# Mutating a minibinder against the KpLE2 predicted oxidoreductase

Target sequence: MINYGVVGVGYFGAELARFMNMHDNAKITCVYDPENGENIARELQCINMSSLDALVSSKLVDCVIVATPNYLHKEPVIKAAKNKKHVFCEKPIALSYEDVWIWSKRVKKLV

Starting minibinder: QKLKDDRFLLLVFDRNGEVYKYIFDKDGNLIFANKRKYPKANKKEAIKLFAQIMIKEAEEEYEQ

Backbone model:
């Protein structure tokens, strides 16, 4: 059983969470979304987290899904990595190799 | 659940049906990078496919 927290539960994130929650080996334990989190957490019977930090640091979360629609949402990816979580995200249009490099500030050397 | 060798996985999906997989070691070094292209499908089918890929890739990176 692998536990997932979802950052951003608009159309894509909510639909993804619904599909994942149908699998025996996946459970959506919490969501964070200022606009949609309460409704989606009620639907999925999971925790509506009050902050990004609460989600990424939770012991109830093994993997963090970043499903926000904004190009500038590298913060959830970086915070999840700092908490030693696997990170799954939809690529914004501007996401590139350089963006992955910036995300992995823990990479000591890229050569 | 415990990450294999304290590694972590970054999986990135794009709208062109490409899935990028990056694995970092415990020190944050990139030790694996891969790209696969999947057939483009309608929006709902694409989301379902991404869910399946995520579950499979996560299972491969945790200790048995």
């Amino acid at each position: 059983m692998i536990n997932y927290g979802v950052v951003g539960v608009g159309y894509f994130g909510a639909e993804l969470a619904r599909f994942m929650n149908m699998h025996d080996n996946a459970k959506i334990t919490c969501v964070y979304d200022p606009e949609n989190g309460e409704n989606i957490a009620r639907e999925l019977q999971c925790i509506n987290m009050s902050s990004l930090d609460a989600l990424v640091s939770s012991k109830l979360v093994d993997c963090v899904i970043v499903a926000t629609p904004n190009y500038l949402h590298k913060e959830p990816v970086i915070k999840a990595a700092k908490n030693k979580k696997h990170v799954f995200c939809e690529k914004p249009i501007a996401l590139s190799y350089e963006d992955v490099w910036i995300w992995s500030k823990r990479v000591k050397k890229l050569v | 659940q415990k990450l294999k060798d304290d590694r972590f996985l970054l999986l990135v999906f794009d709208r062109n049906g490409e899935v990028y997989k990056y694995i970092f070691d415990k020190d944050g070094n990139l030790i694996f990078a891969n790209k696969r292209k999947y057939p483009k499908a309608n929006k709902k089918e694409a989301i379902k496919l991404f869910a399946q890929i995520m579950i499979k890739e996560a299972e491969e990176e945790y200790e048995q």

The target was the KpLE2 phage-like element predicted oxidoreductase from Enterobacteriaceae, possibly just one domain of it. The first strand of the 64-residue binder paired with an exposed target strand, making backbone hydrogen bonds along target His86 to Lys91. The binder's helix covered a largely hydrophobic patch formed by target Phe12, Leu16, Phe19, Met20 and Phe88, while its second strand reached the target helix carrying Val100 and Ser104.

All structures and binding effects described here were computed, and none was tested by experiment. Residues belong to the binder unless assigned to the target.

## Trial 1: Leu3→Pro + Leu10→Glu

The model predicted improved binding for Leu3→Pro + Leu10→Glu, and this variant became the running best. Loop residue 3 gave up its contact with target His86. On the first strand, Leu10 had rested against target Val87, whereas Glu10 only grazed target Val77, Val87 and Val100. Val12 gained contact with target Val100, but the contacts did not clearly explain the improvement.

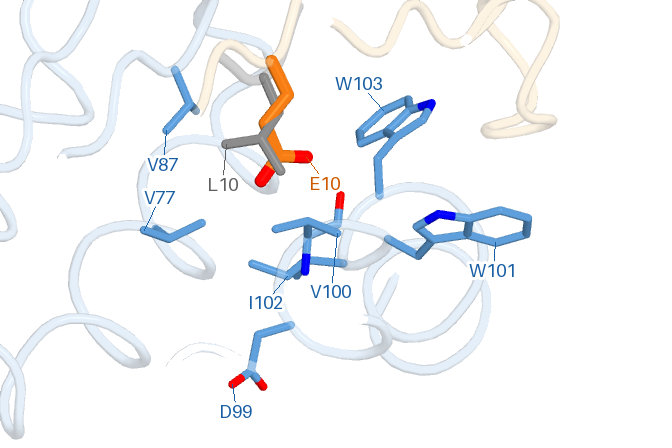
Leu10→Glu near target Val77, Val87 and Val100, with the old side chain gray, the new one orange and target residues blue. Only one of the repeated predictions is pictured each time, with dashes for its possible hydrogen bonds; the text counts only contacts that most of the models share.

## Trial 2: Leu9→Asn + Phe13→Tyr

With Leu9→Asn + Phe13→Tyr, the modelled complex seemed far more loosely bound. Both original residues had joined the strand pairing, with Leu9 lying against target His86 and Phe88, and Phe13 against target Phe12, Cys89 and Glu90. The variant could not be placed reliably. Added polarity may have disrupted this packing, though neither mutation was tested alone.

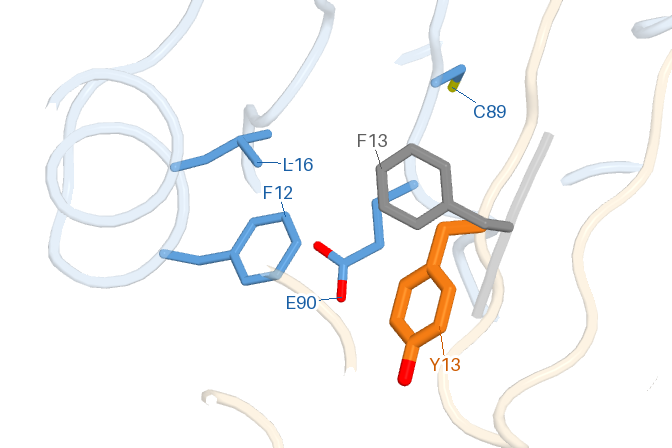
Phe13→Tyr laid onto the earlier design's pose, beside target Phe12, Leu16, Cys89 and Glu90.

## Trial 3: Asp25→Glu + Ile47→Val

The Asp25→Glu + Ile47→Val variant and the running best were predicted to bind about equally, so neither mutation was kept. Loop position 25 had no lasting target contact in either form. In the helix, Val47 met the same target residues as isoleucine (Phe12, Glu15, Leu16 and Phe19), suggesting that a slightly smaller branched side chain sufficed.

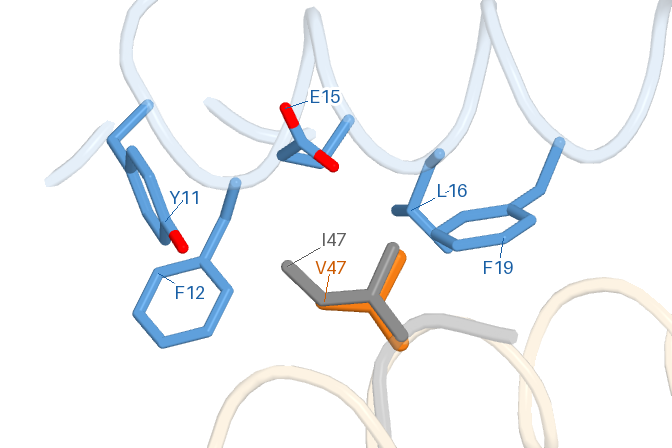
Ile47→Val with target Phe12, Glu15, Leu16 and Phe19.

## Trial 4: Phe8→Tyr + Phe13→Gln + Ala58→Phe

Phe8→Tyr + Phe13→Gln + Ala58→Phe appeared to leave predicted affinity much lower, and no dependable binding mode emerged. Phe8 had only brushed target Lys85 and His86, but helix residue Ala58 had sat against target Ile2 and Phe88. A ring might have crowded that space, and glutamine might have sacrificed Phe13's aromatic contact with target Phe12.

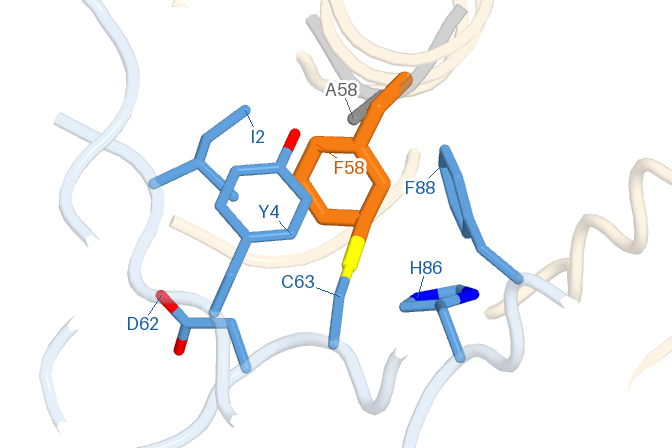
Ala58→Phe among target Ile2, Tyr4, His86 and Phe88.

## Trial 5: Arg7→Ile + Glu59→Thr

For Arg7→Ile + Glu59→Thr, the model reported severely impaired binding. Loop residue Arg7 had made only glancing contact with target His86, while Glu59 in the helix had hydrogen-bonded to target Asn25. The variant's position on the target was uncertain, and these modest contacts did not explain so large a drop.

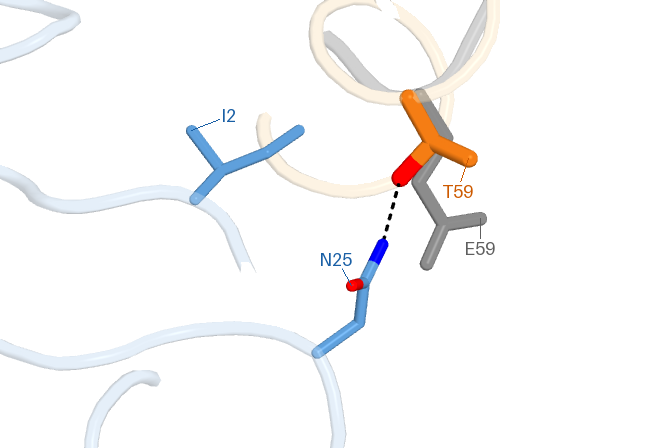
Glu59→Thr beside target Ile2 and Asn25.

## Trial 6: Leu9→Val + Tyr20→Ala + Asp25→Thr

With Leu9→Val + Tyr20→Ala + Asp25→Thr, the computed complex looked much more weakly held and had no well-defined arrangement. Tyr20, on the second strand, had scarcely reached target Lys91, and Asp25 had no stable partner. Leu9 was thus a plausible culprit, since the shorter valine might not reach target His86 and Phe88. Losing the tyrosine could also have destabilized the binder's fold.

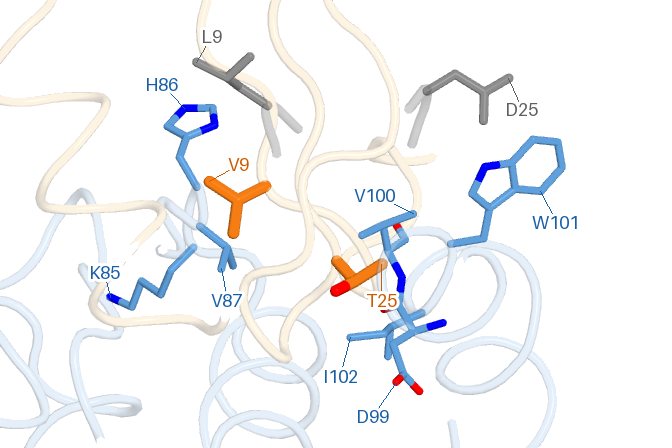
Leu9→Val + Asp25→Thr laid onto the earlier design's pose, with target His86, Val87, Val100 and Trp101.

## Trial 7: Phe8→Tyr + Met54→Glu

Against the running best, the Phe8→Tyr + Met54→Glu variant was expected to bind far more weakly. Helix residue Met54 had nestled among target Leu16, Met20, Ile65 and Phe88, where burying a carboxylate would probably be costly. No trustworthy complex was obtained, however, and the tyrosine at peripheral position 8 could have contributed.

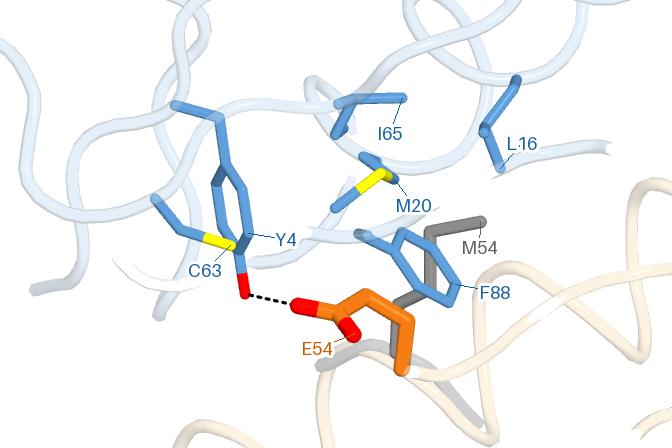
Met54→Glu among target Leu16, Met20, Ile65 and Phe88.

## Trial 8: Val12→Leu + Met54→Phe + Glu59→Thr

Val12→Leu + Met54→Phe + Glu59→Thr seemed to leave computed affinity about where it was, and the running best stood. Strand position 12 exchanged target Lys91 and Val100 for target Cys89. Phe54 lost target Ile65 but kept methionine's other partners, consistent with a pocket that accepted different hydrophobic shapes. Thr59 still hydrogen-bonded to target Asn25, hinting that trial 5's drop involved Arg7→Ile or that particular combination.

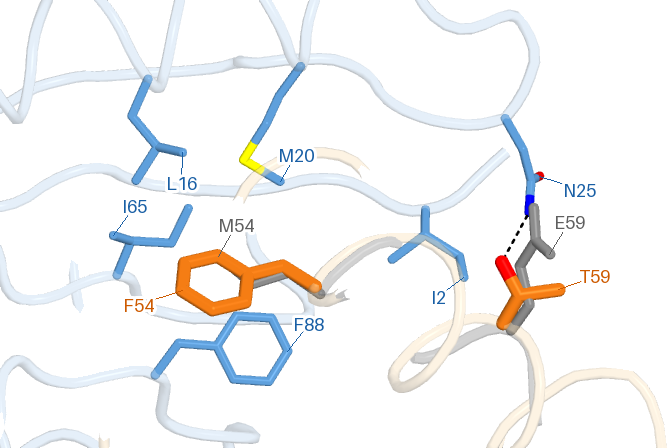
Met54→Phe + Glu59→Thr with target Leu16, Met20, Asn25 and Phe88.

## Trial 9: Phe13→Tyr + Phe50→Met

The prediction for Phe13→Tyr + Phe50→Met was impaired binding. Tyr13 preserved phenylalanine's packing and backbone bonds, and helix position 50 still touched target Phe12. Only Ala58's contact with target Ile2 disappeared, so the contacts explained little. The milder loss than in trial 2 suggested that Leu9→Asn had contributed there.

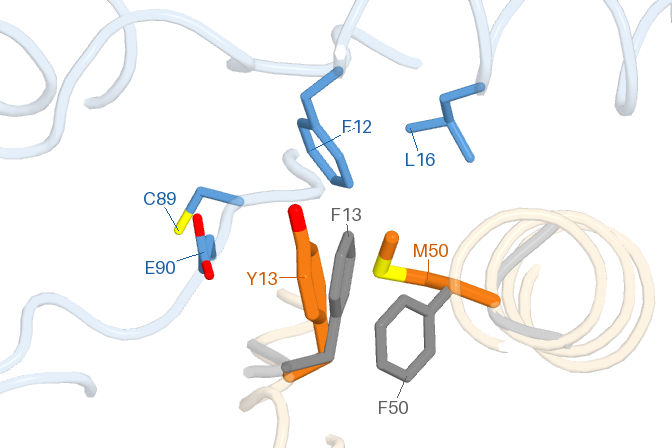
Phe13→Tyr + Phe50→Met near target Phe12, Leu16, Cys89 and Glu90.

## Trial 10: Phe13→Asn + Phe24→Trp + Lys48→Val

With Phe13→Asn + Phe24→Trp + Lys48→Val, the predicted complex seemed more loosely bound. Asn13 maintained the strand pairing but lost the packing against target Phe12, Cys89 and Glu90, a likely cost of removing the ring. Second-strand position 24 still met target Ser104, and helix position 48 still met target Phe19. That target ring gained Ala51 as a neighbour but lost Lys44 and Ile47.

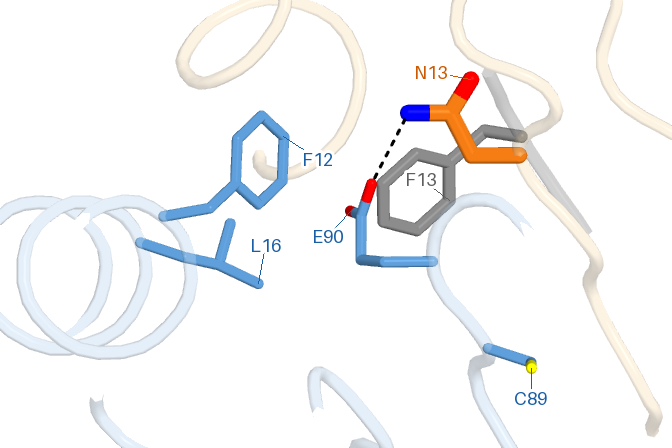
Phe13→Asn beside target Phe12, Cys89 and Glu90.

## Trial 11: Glu10→Arg + Asp27→Tyr

Compared with the running best, Glu10→Arg + Asp27→Tyr bound about the same in the model and was not adopted. Arg10 lay against target Ala81 and Val87 and hydrogen-bonded to the backbone of target Lys85. Loop position 27 lost a faint contact with target Lys108. A better-connected side chain evidently did not guarantee a better variant.

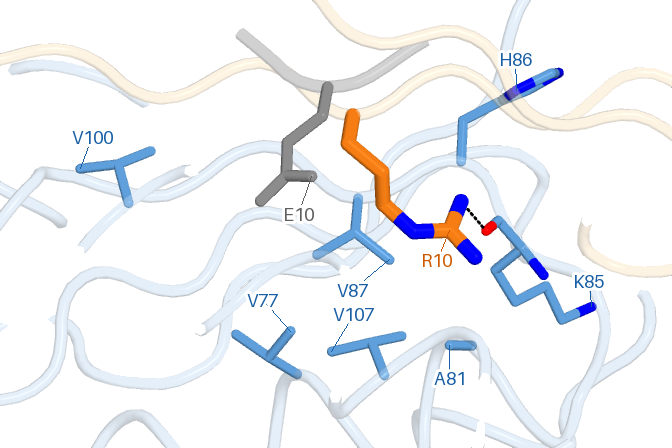
Glu10→Arg with target Ala81, Lys85 and Val87.

## Trial 12: Leu9→Phe + Arg15→Ile + Gln52→Glu

Leu9→Phe + Arg15→Ile + Gln52→Glu left predicted affinity far lower, with no convincing placement of the binder. Phenylalanine may have been too bulky for Leu9's space beside target His86 and Phe88. Isoleucine could not reproduce the salt bridge from loop residue Arg15 to target Glu90, while helix residue Gln52 had only skimmed target His23.

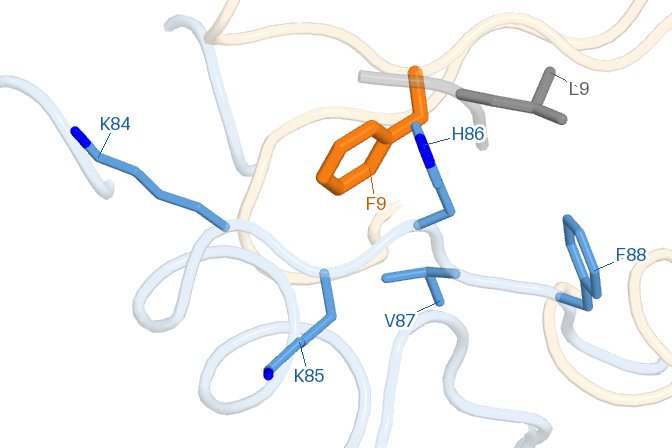
Leu9→Phe laid onto the earlier design's pose, near target His86, Val87 and Phe88.

## Trial 13: Leu11→Met + Arg15→Glu + Met54→Ile

The model gave essentially unaltered binding for Leu11→Met + Arg15→Glu + Met54→Ile, so the running best remained. Met11 retained the backbone bonds to target Val87 and Cys89 and the contact with target Phe88. Ile54 stayed in the hydrophobic pocket, touching target Tyr4 instead of Ile65. Glu15 lost the salt bridge to target Glu90, which therefore appeared dispensable in this combination.

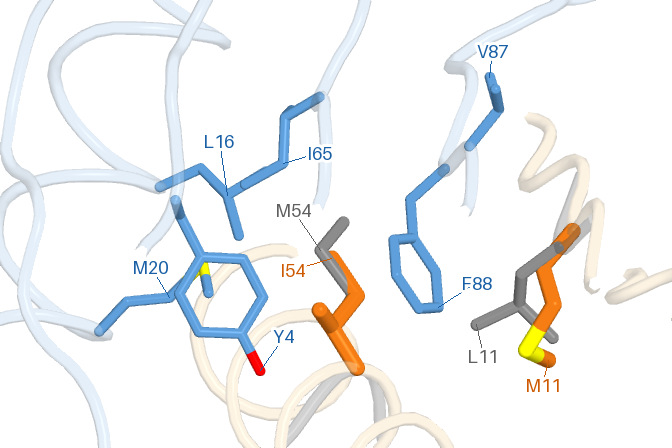
Met54→Ile + Leu11→Met with target Tyr4, Leu16, Met20 and Phe88.

## Trial 14: Pro3→Arg + Ile55→Val

With Pro3→Arg + Ile55→Val, the modelled complex seemed more tightly bound, and both mutations joined the running best. Where proline had lacked a steady partner, Arg3 hydrogen-bonded to the backbone of target Lys84. In the helix, Val55 kept target Met20 and His23 but lost target Ala26, while Ala51 gained target Phe19 and Met20 and Gln52 settled against target His23. The new bond, a better-seated helix or both could have helped.

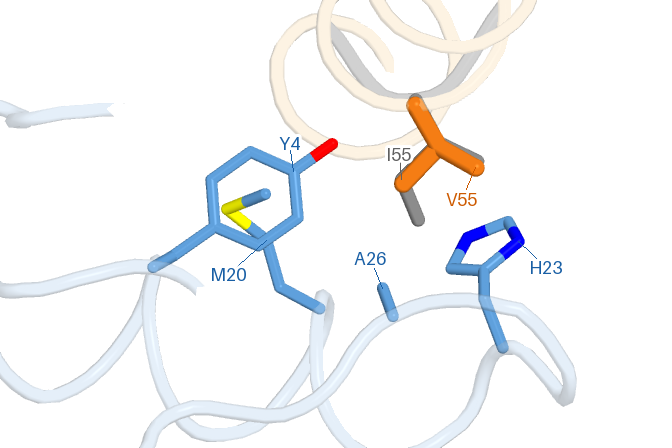
Ile55→Val beside target Met20, His23 and Ala26.

## Trial 15: Asp14→Gln + Glu59→Tyr

Next to the new running best, the Asp14→Gln + Glu59→Tyr variant was predicted to bind much more weakly, and its bound geometry was unresolved. Asp14, ending the first strand, had lain against target Lys91, so glutamine may have removed a useful charge attraction. Tyrosine may also have fitted poorly where Glu59 had touched target Ile2 and hydrogen-bonded to target Asn25.

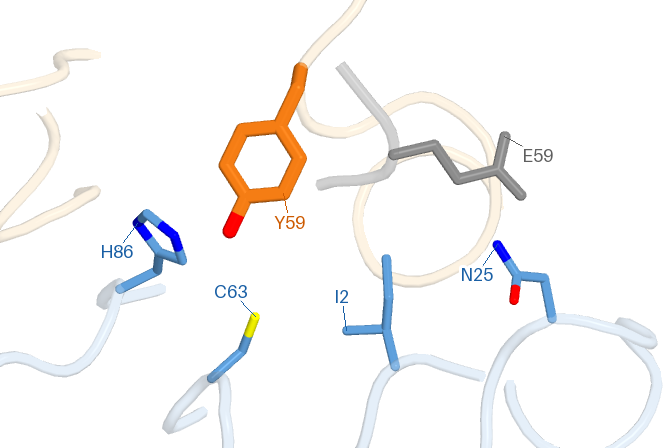
Glu59→Tyr laid onto the earlier design's pose, near target Ile2 and Asn25.

## Trial 16: Arg3→Thr + Val12→Tyr + Glu59→His

Arg3→Thr + Val12→Tyr + Glu59→His appeared to leave modelled affinity lower. Thr3 lost the bond to target Lys84, and His59 hardly engaged target Ile2 and Asn25. Tyr12 reached target Cys89 and Trp103 instead of Lys91, and Glu61 parted from target His86. The missing hydrogen bonds offered a plausible explanation, though the mutations' effects could not be separated.

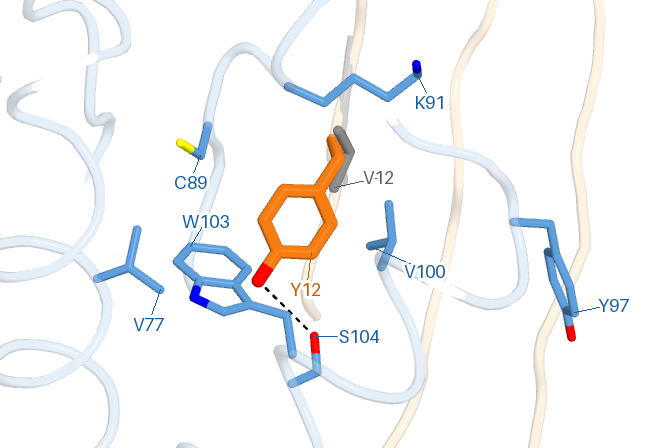
Val12→Tyr among target Cys89, Lys91, Val100 and Trp103.

## Trial 17: Gln1→Met + Phe13→Lys

The computed result for Gln1→Met + Phe13→Lys was greatly impaired binding. The binder's first residue shifted from target Met1 to target Ile2. Lys13 kept the backbone bonds and formed a salt bridge with target Glu90, but no longer contacted target Phe12. Salt bridges from Arg15 to target Glu90 and from Lys44 to target Glu15 also vanished. The new charge pair was apparently a poor substitute for aromatic packing.

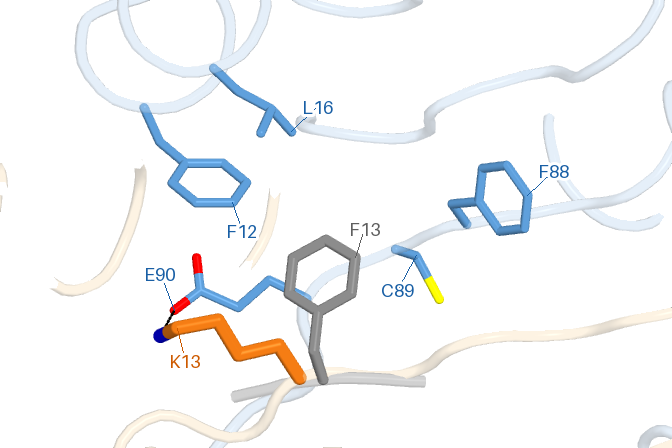
Phe13→Lys with target Phe12, Cys89 and Glu90.

## Trial 18: Leu11→Phe + Lys43→Ala

With Leu11→Phe + Lys43→Ala, the complex was predicted to be far more loosely bound. Phe11 retained leucine's strand pairing and contact with target Phe88, but helix position 43 lost target Tyr11. Farther away, Ala58 left target Ile2, and Tyr62 lost its hydrogen bond to target His86. The larger ring may have displaced the helix, or the contact at 43 may have mattered.

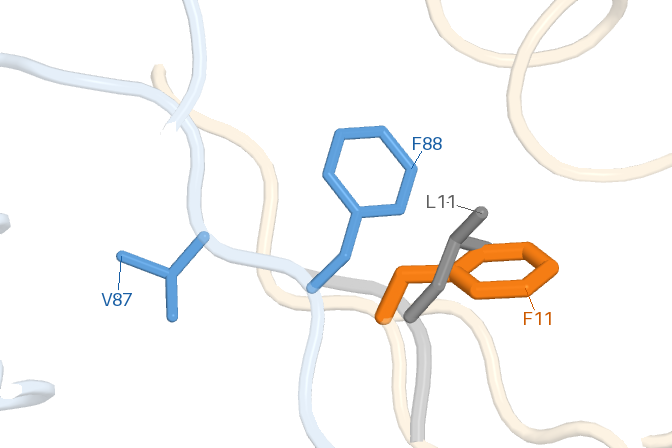
Leu11→Phe beside target Val87 and Phe88.

## Trial 19: Phe8→Leu + Lys35→Arg + Lys43→Glu

Relative to the running best, the Phe8→Leu + Lys35→Arg + Lys43→Glu variant was expected to bind more tightly, and all its mutations were kept. Leu8 added target Lys85 to the existing contact with target Lys84. On the third strand, Arg35 reached target Tyr97, where lysine had made no lasting contact; arginine's flat guanidinium group often suits aromatic rings. Glu43 still lay against target Tyr11 despite the reversed charge. No single mutation could be credited.

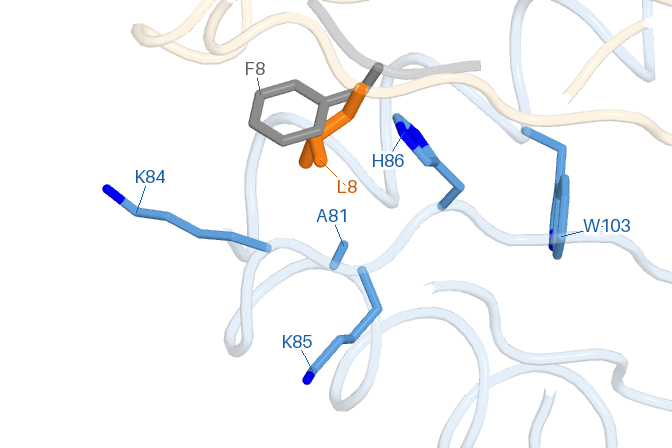
Phe8→Leu near target Lys84, Lys85 and His86.

## The resulting design

The best design came from trial 19 and differed from the start by Leu3→Arg + Phe8→Leu + Leu10→Glu + Lys35→Arg + Lys43→Glu + Ile55→Val. Its predicted binding was far better than the starting design's, and its interface was modelled with confidence.

Final sequence: QKRKDDRLLELVFDRNGEVYKYIFDKDGNLIFANRRKYPKANEKEAIKLFAQIMVKEAEEEYEQ

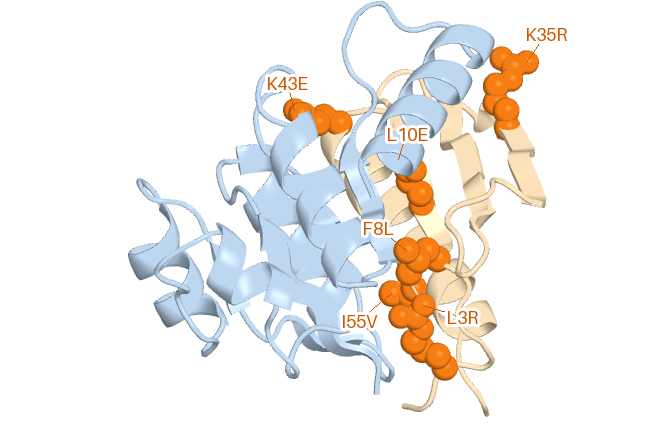
The whole final complex, with the target pale blue, the binder pale orange and side chains that differ from the start as orange spheres.

## What this target wants from a binder

The predictions favored a binder strand paired with target Val87, Cys89 and Lys91 through positions 9, 11 and 13. They preferred leucine at 9, leucine or methionine at 11, and phenylalanine at 13 against target Phe12. Every variant that replaced Leu9 or Phe13 fared worse, although each carried other mutations.

Along the helix, they favored hydrophobic coverage around target Leu16, Phe19, Met20 and Phe88: isoleucine or valine at 47, methionine, isoleucine or phenylalanine at 54, valine at 55 and a small alanine at 58. At the rim, the better designs had arginine at 3 reaching the backbone of target Lys84 and a hydrogen bond from 59 to target Asn25. The best also placed arginine at 35 against target Tyr97, while keeping a side chain at 43 long enough to meet target Tyr11.

The predictions argued against a charge at 54, polar replacements at 9 or 13, and new aromatic bulk at 9, 11, 58 or 59, all inferred from combined mutations. Intact backbone pairing was not enough, and the favored designs combined it with closely fitting hydrophobic side chains.